Sequence changes in a minibinder designed against a fungal HPt domain

The target was an HPt domain-containing protein from Leotiomyceta.

Target sequence: MSIPGAEDQIDPATFEQILEMDEDEVEREFSKSIVYDFFGQADQTFKKMDKELEKKEGKYLKELSELGHFLKGSSATLGLTKVKDSCEKIQHYGQLKDDAGTKDITEDKAQENLAKIIKQAKTEFTDVKEILKEFYQDKGDDEEEEEEEAPAAAAAAKA

Starting binder sequence: QFEFSPIFEAIAERFIEWIKRRLKGGEAREYIERFLEMMEEIKQIDDDDQRVKDLNKAIKEIREAVKAAQ

Computed backbone of the complex, before any changes:
């Protein structure tokens, strides 16, 4: 309702309840603060996931499961259904379980599945982040979020 | 061993503040106690999806009751 066309990415019942806690429907300080806190948490969590899956040291699968569980809880609370579902799979694969969390899978299969699902979750996160940024009318200084290492170097090279 | 999301906790805390701003002390206390009892039950749920559903239901139920009392 509040965000037409996004009902398959953002559960309206959950998200509108958060919006109703705002004292001012123009500023929306509470809901915006919560949503933007989530953006920062998700960015950091995905970076941690990448590092764990690349290094594969120690109990990295347990760490990936805990990171997935953390982001699942946060995304579920905001009604971000696709991100939540993908994080649930991250949690299950880190436990050496299949999609549903019921049957065992091998470590090799878990690594393969984690690489794919983390990429999918990042895409789903980026998509819903853009929807929410547009909803809060906070235009796009995050267009280059996937190129965070390159911008300064590219600018220096051209100078 | 689940850790509650910072987002989940922030929403619950803000809802308590929402109640306090709308009702006088004795009435606010009654609704806050009801919500906290619901939260204790919600914290016992293992399934994150079910916990979120129950939080949303608890907030909606109490919010509607508070609005009716105003």
């Amino acid at each position: 309702m509040s965000i037409p066309g996004a009902e398959d990415q953002i559960d309206p019942a959950t998200f509108e309840q958060i919006l109703e806690m705002d004292e001012d429907e123009v500023e929306r300080e509470f809901s915006k603060s919560i949503v933007y806190d989530f953006f920062g948490q998700a960015d950091q969590t995905f970076k941690k996931m990448d590092k764990e899956l690349e290094k594969k040291e120690g109990k990295y699968l347990k760490e990936l499961s805990e990171l997935g569980h953390f982001l699942k809880g946060s995304s579920a609370t905001l009604g971000l259904t696709k991100v939540k579902d993908s994080c649930e799979k991250i949690q299950h694969y880190g436990q050496l379980k299949d999609d549903a969390g019921t049957k065992d899978i091998t470590e090799d299969k878990a690594q393969e599945n984690l690489a794919k699902i983390i990429k999918q979750a990042k895409t789903e996160f980026t998509d819903v982040k853009e929807i929410l940024k547009e909803f809060y009318q906070d235009k796009g200084d995050d267009e280059e979020e996937e190129e965070e290492e390159a911008p300064a170097a590219a600018a220096a090279a051209k100078a | 061993q689940f850790e509650f999301s910072p987002i989940f906790e922030a929403i619950a805390e803000r809802f308590i503040e929402w109640i306090k701003r709308r009702l006088k002390g004795g009435e606010a206390r009654e609704y806050i106690e009801r919500f906290l009892e619901m939260m204790e039950e919600i914290k016992q749920i293992d399934d994150d999806d079910q916990r979120v559903k129950d939080l949303n239901k608890a907030i909606k139920e109490i919010r509607e009751a508070v609005k009716a009392a105003q």

All structures and outcomes described here were predicted by a model, and none was measured in an experiment.

1. S5A and F8V together left predicted binding about the same, and the starting design remained the parent sequence. In the binder's N-terminal loop, S5 had rested against target S74, whereas alanine only grazed S74 and F70. In the first helix, valine sat against target T77, which F8 had hardly reached. Binder I7 lost its own contact with T77, so these small shifts may have cancelled.

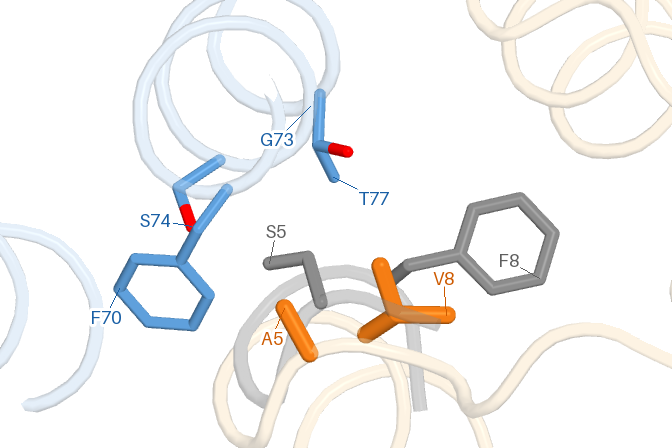
S5A and F8V beside target F70, G73, S74 and T77, with old side chains gray, new ones orange and target residues blue. Dashes in these pictures mark polar contacts in a single prediction; the text goes by what most predictions agree on, which may be fewer bonds.

2. I11R with N56Q gave a predicted loss and was not kept. Binder I11, in the first helix, had lain against target I18 and M21. Arginine kept I18, lost M21 and hydrogen-bonded to target Q17 and the T77 backbone. In the third helix, Q56 bonded to target T14 and Q17, much as N56 had. Placing a charge among nonpolar side chains may have cost more than the new bonds returned, although neither change was tested alone.

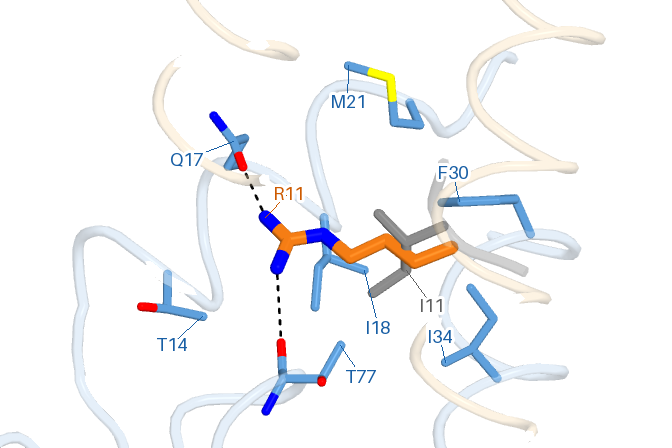
I11R with target Q17, I18, M21 and T77.

3. Pairing I11V with N56Q made no appreciable predicted difference, and the parent sequence stood. The shorter valine touched target T77 instead of I18 and M21, while Q56 bonded to target T14 but no longer to Q17. Since N56Q was tolerated here, arginine at binder position 11 was the likelier cause of the previous loss.

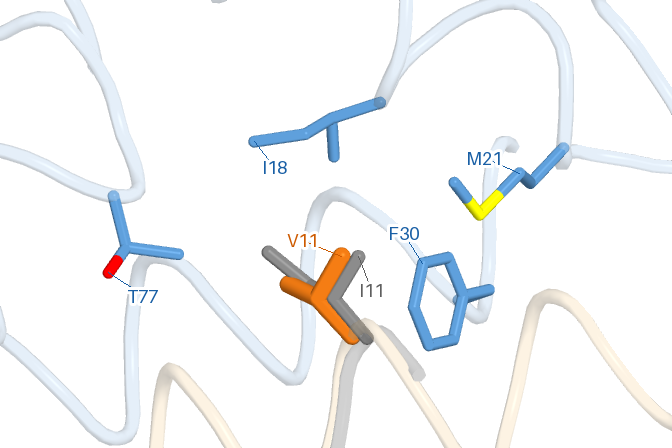
I11V with target I18, M21, F30 and T77.

4. The F8H mutant was about as likely to bind as the parent sequence, by the model, and was set aside. Histidine, a ring with polar nitrogens, lay against target T77 and hydrogen-bonded to it, where phenylalanine had made only a glancing contact. Meanwhile binder I7 left T77, and binder D49 lost its salt bridge to target K84. The added hydrogen bond brought no net benefit.

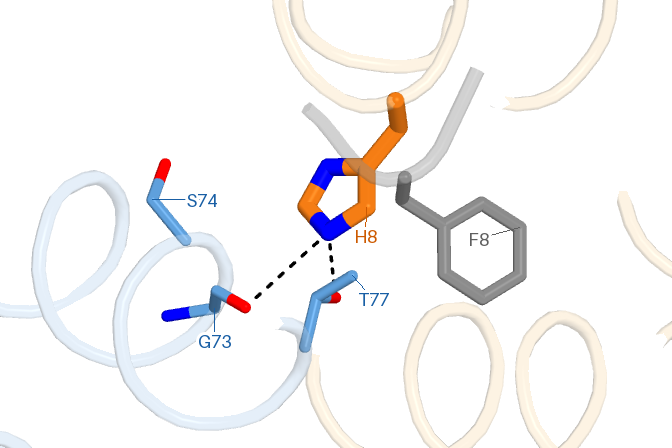
F8H with target G73, S74 and T77.

5. D48E was expected neither to help nor to hurt, so aspartate stayed. In the binder's third helix, D48 had formed a hydrogen bond to target H69 and a salt bridge to target K72. Glutamate, with the same charge but one more carbon, gave these up and lay against target G73. New hydrogen bonds from binder N56 and R63 to target Q17 may have compensated.

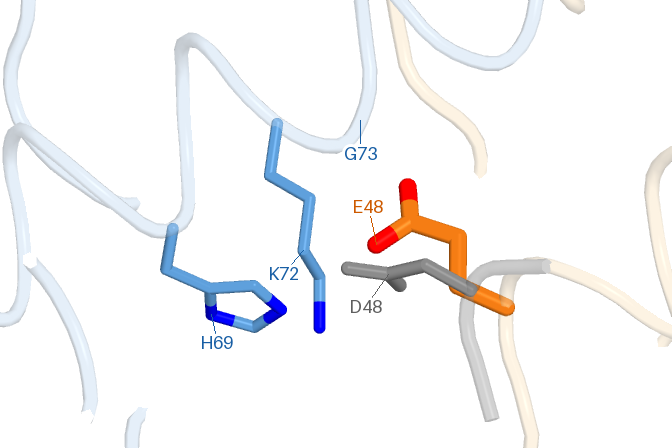
D48E with target H69, K72 and G73.

6. A10W plus R63E was less likely to bind, by the model, and was dropped. A10, in the binder's first helix, had only brushed target F30 and I34, and R63, in the third, had formed a salt bridge with target E20. The mutant could not be placed on the target reliably, so its contacts were unknown. Crowding by tryptophan or repulsion between E63 and target E20 could each have contributed.

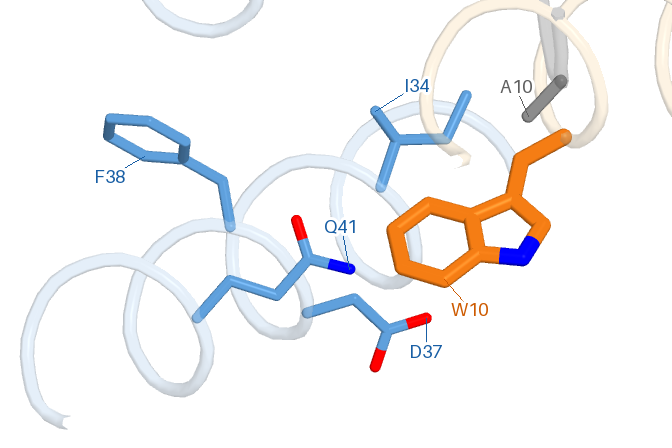
A10W with target I34, D37, F38 and Q41.

7. With R14A, predicted binding was essentially unchanged, and the parent sequence was retained. R14, in the binder's first helix, had leaned on target F30, and alanine still reached that ring. In this arrangement, the long side chain and its charge apparently added little.

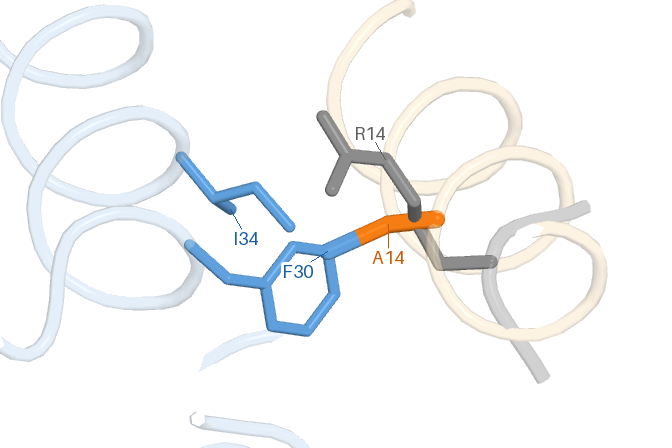
R14A with target F30 and I34.

8. A10V and W18R produced a predicted gain, and this mutant became the parent sequence. Both sites lay in the binder's first helix. Valine met target D37, in place of alanine's faint contacts with F30 and I34. W18 had scarcely reached E23 in a target loop, but arginine formed a salt bridge with it, hydrogen-bonded to the target M21 backbone and lay against target F30. The binder also shifted, bringing its I11 onto F30 and breaking the salt bridges from its D48 and D49 to target K72 and K84. A long, positive side chain plausibly suited the acidic loop, but the gain could not be assigned to either change alone.

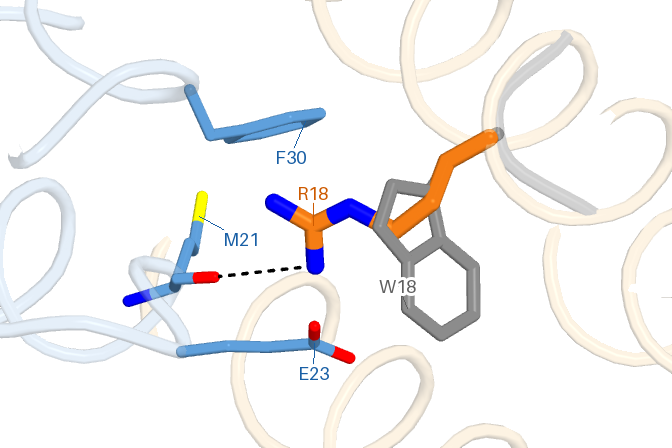
W18R with target M21, E23 and F30, the old binder superimposed on the new pose.

9. K53F had a neutral predicted effect and was not carried forward. K53, in the binder's third helix, had rested against target Q17, which phenylalanine only skimmed. The ring found no nonpolar partner on the target, and the lysine's contact seemed dispensable.

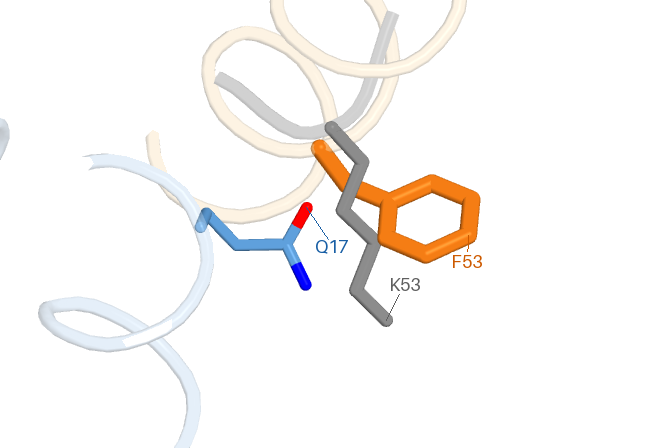
K53F beside target Q17.

10. Combining S5N with R14L was expected to hurt, and both were discarded. Asparagine in the binder's loop stayed against target G73 but moved the hydrogen bond from target T77 to S74. In this parent sequence, binder R14 had a hydrogen bond to target S33 and a salt bridge to target D37, besides touching F30 and I34. Leucine preserved the nonpolar contacts but could form neither bond. That may explain the loss, since these bonds were absent when R14A was tolerated, though S5N could have shared the blame.

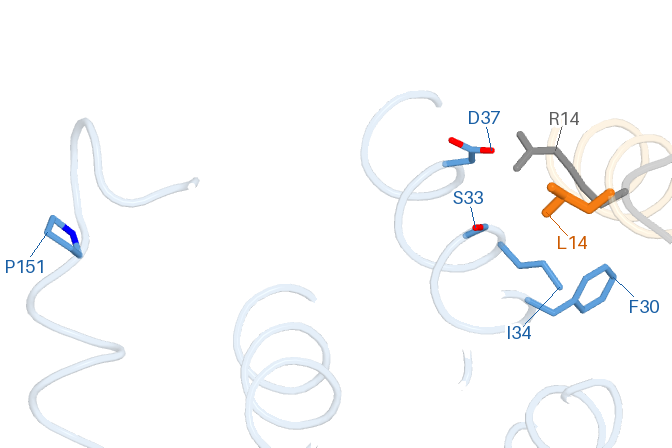
R14L with target F30, S33, I34 and D37.

11. P6W with F15D led to a predicted loss, leaving the parent sequence in place. P6, in the binder's loop, had touched target F70. Tryptophan spread further, over target D37, F38 and Q41, and hydrogen-bonded to Q41 and S74. In the first helix, F15 had lain against target F30, whereas aspartate found no lasting partner. The binder moved, and its I11 left F30 and I34. Tryptophan's broader contact did not rescue the pair, perhaps because an acid had replaced a ring beside a nonpolar patch.

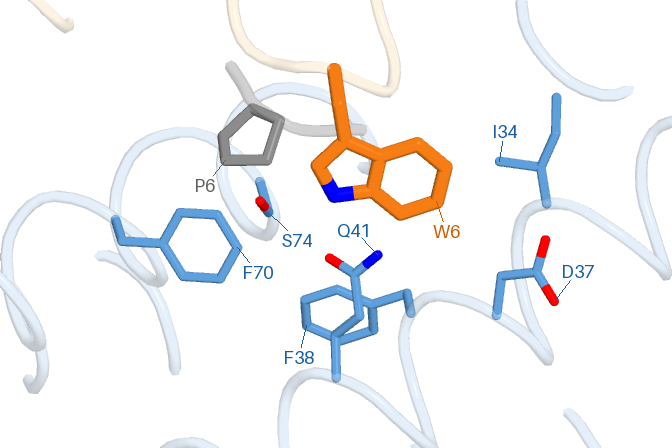
P6W with target D37, F38, Q41, F70 and S74.

12. The F15W mutant was far less likely to bind, by the model, and was rejected. Phenylalanine had sat against target F30, but with tryptophan the model found no dependable arrangement of the complex, leaving no contacts to explain the result. Tryptophan is also aromatic, so its size or shape may have been the problem. Together with the F15D mutant, this suggested a site needing a nonpolar side chain of limited bulk.

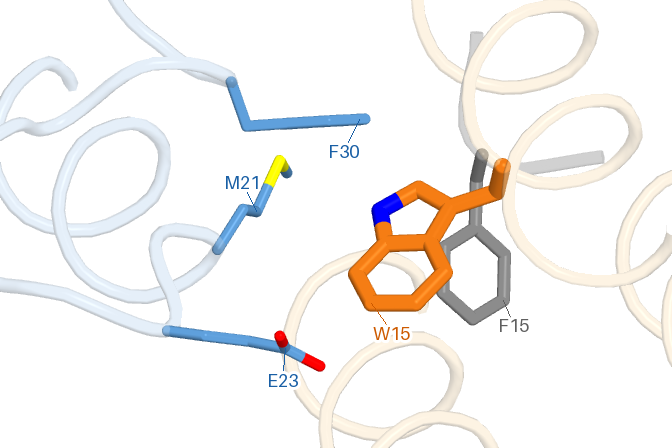
F15W with target M21, E23 and F30, the mutant superimposed on the earlier design's pose.

13. N56Y brought a large predicted gain and was adopted into the parent sequence. In the binder's third helix, N56 had hydrogen-bonded to target Q17 and E20 and touched M21. Tyrosine lay across target Q17, I18 and M21 and hydrogen-bonded to the backbone of target T77. Its ring probably covered nonpolar surface that asparagine and glutamine could not, while its hydroxyl reached a polar partner. The binder also settled differently: its F2 met target F70 and its F4 met target Q41 and Q44, while its S5 left G73 and T77 and its F15 left F30. Part of the benefit may therefore have arisen far from the change.

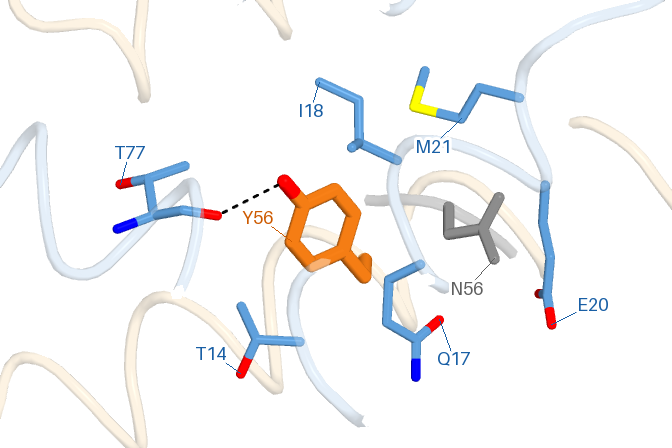
N56Y with target Q17, I18, E20, M21 and T77.

14. D48E and V52I, both in the binder's third helix, were together expected to hurt and were not retained. In the current parent sequence, D48 again formed a salt bridge with target K72 and also touched target A76, but glutamate only grazed K72 and G73. Isoleucine met target A76 and T77 just as valine had. Binder F2 lost target F70, and F4 lost Q41 and Q44, suggesting that these modest increases in size had disturbed the wider fit.

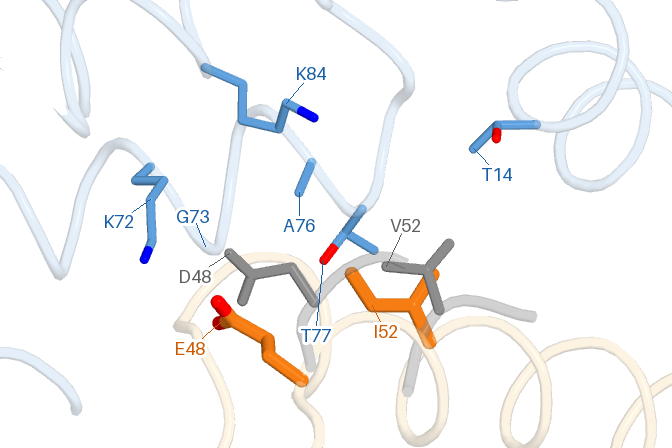
V52I and D48E with target K72, G73, A76, T77 and K84.

15. Predicted binding held steady with R63K, and arginine was kept. By this stage, R63 in the binder's third helix only brushed target E20 and M21, and lysine likewise brushed E20. Either positive side chain seemed acceptable at this peripheral site.

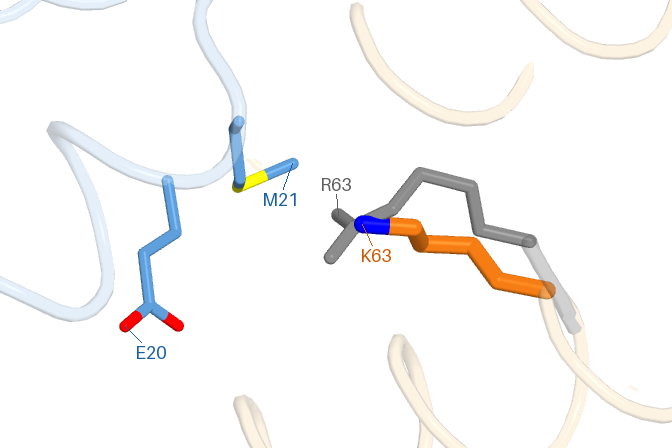
R63K with target E20 and M21.

16. R14K with R51G caused a large predicted loss, and the parent sequence stayed. Lysine kept the charge and the contacts with target F30 and I34, but lost arginine's hydrogen bond to target S33 and salt bridge to D37. In the binder's third helix, R51 had only skimmed target G73, and glycine made no persistent contact. Binder F4 and S5 also lost their hold on target Q41. Lysine may have lacked the reach and bonding geometry of arginine, and glycine may have weakened the helix, but the effects were not separated.

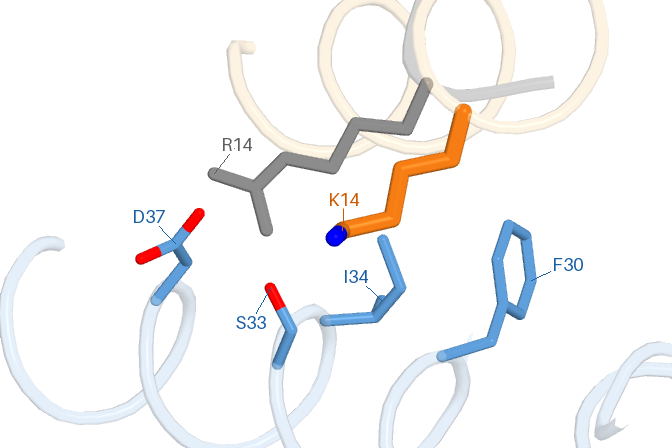
R14K with target F30, S33, I34 and D37.

17. D48E alone made the binder much less likely to bind, by the model, and was not adopted. As in mutant 14, glutamate gave up the salt bridge to target K72 and the contact with A76, and binder F2 and F4 lost their contacts with target F70, Q41 and Q44. D48E was thus sufficient for that disruption. The same change had been neutral in the starting design, so side-chain length here apparently mattered in the later pose, where the N-terminal phenylalanines had contacts to lose.

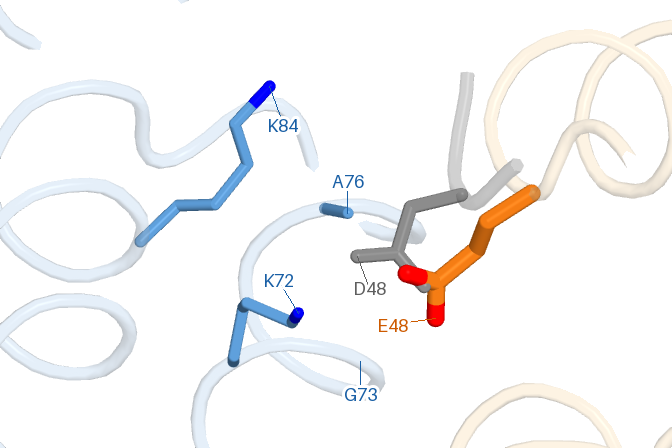
D48E with target K72, G73, A76 and K84.

18. Q1D yielded neither a predicted gain nor a predicted loss, and the parent sequence was unchanged. At the binder's N-terminus, glutamine had made only faint contacts with target K48, E63 and E66, and aspartate made none that lasted. This position appeared to contribute little.

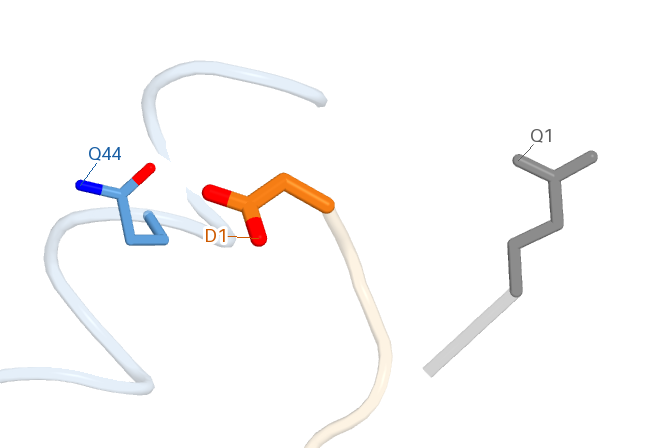
Q1D near target Q44, the old binder superimposed on the new pose.

The best design overall was mutant 13, carrying A10V, W18R and N56Y. It showed a large predicted gain over the starting design, and its interface was modelled with confidence.

Final binder sequence: QFEFSPIFEVIAERFIERIKRRLKGGEAREYIERFLEMMEEIKQIDDDDQRVKDLYKAIKEIREAVKAAQ

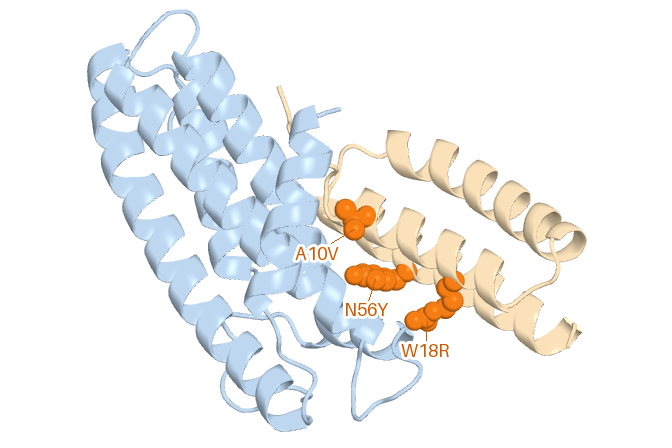
The final complex, with the target pale blue, the binder pale orange and side chains differing from the start shown as orange spheres.

The predictions favored nonpolar coverage of the target's helices. Binder I7 lay among target I34, F38, T77 and L78, binder I11 covered I18, M21, F30 and I34, and binder V10, F15, V52 and I59 filled in around them. The clearest single benefit came from tyrosine at binder position 56, with its ring on target I18 and M21 and a hydrogen bond to the T77 backbone. In the best pose, binder F2 and P6 also covered target F70, and binder F4 lay on Q41 and Q44.

Around this core, the predictions favored charged side chains of the right reach: arginine at binder position 14 for target S33 and D37, arginine at 18 for target E23, and the short aspartate at 48 for target K72. The evidence for both arginines came from paired changes. Binder positions 1, 8 and 53 accepted the substitutions tried, as did 63 when it stayed positive. The predictions argued against tryptophan at 15 and, in the final pose, glutamate at 48. Less certainly, they also disfavored charge at the nonpolar positions 11 and 15, and the pairings of A10W with R63E and R14K with R51G.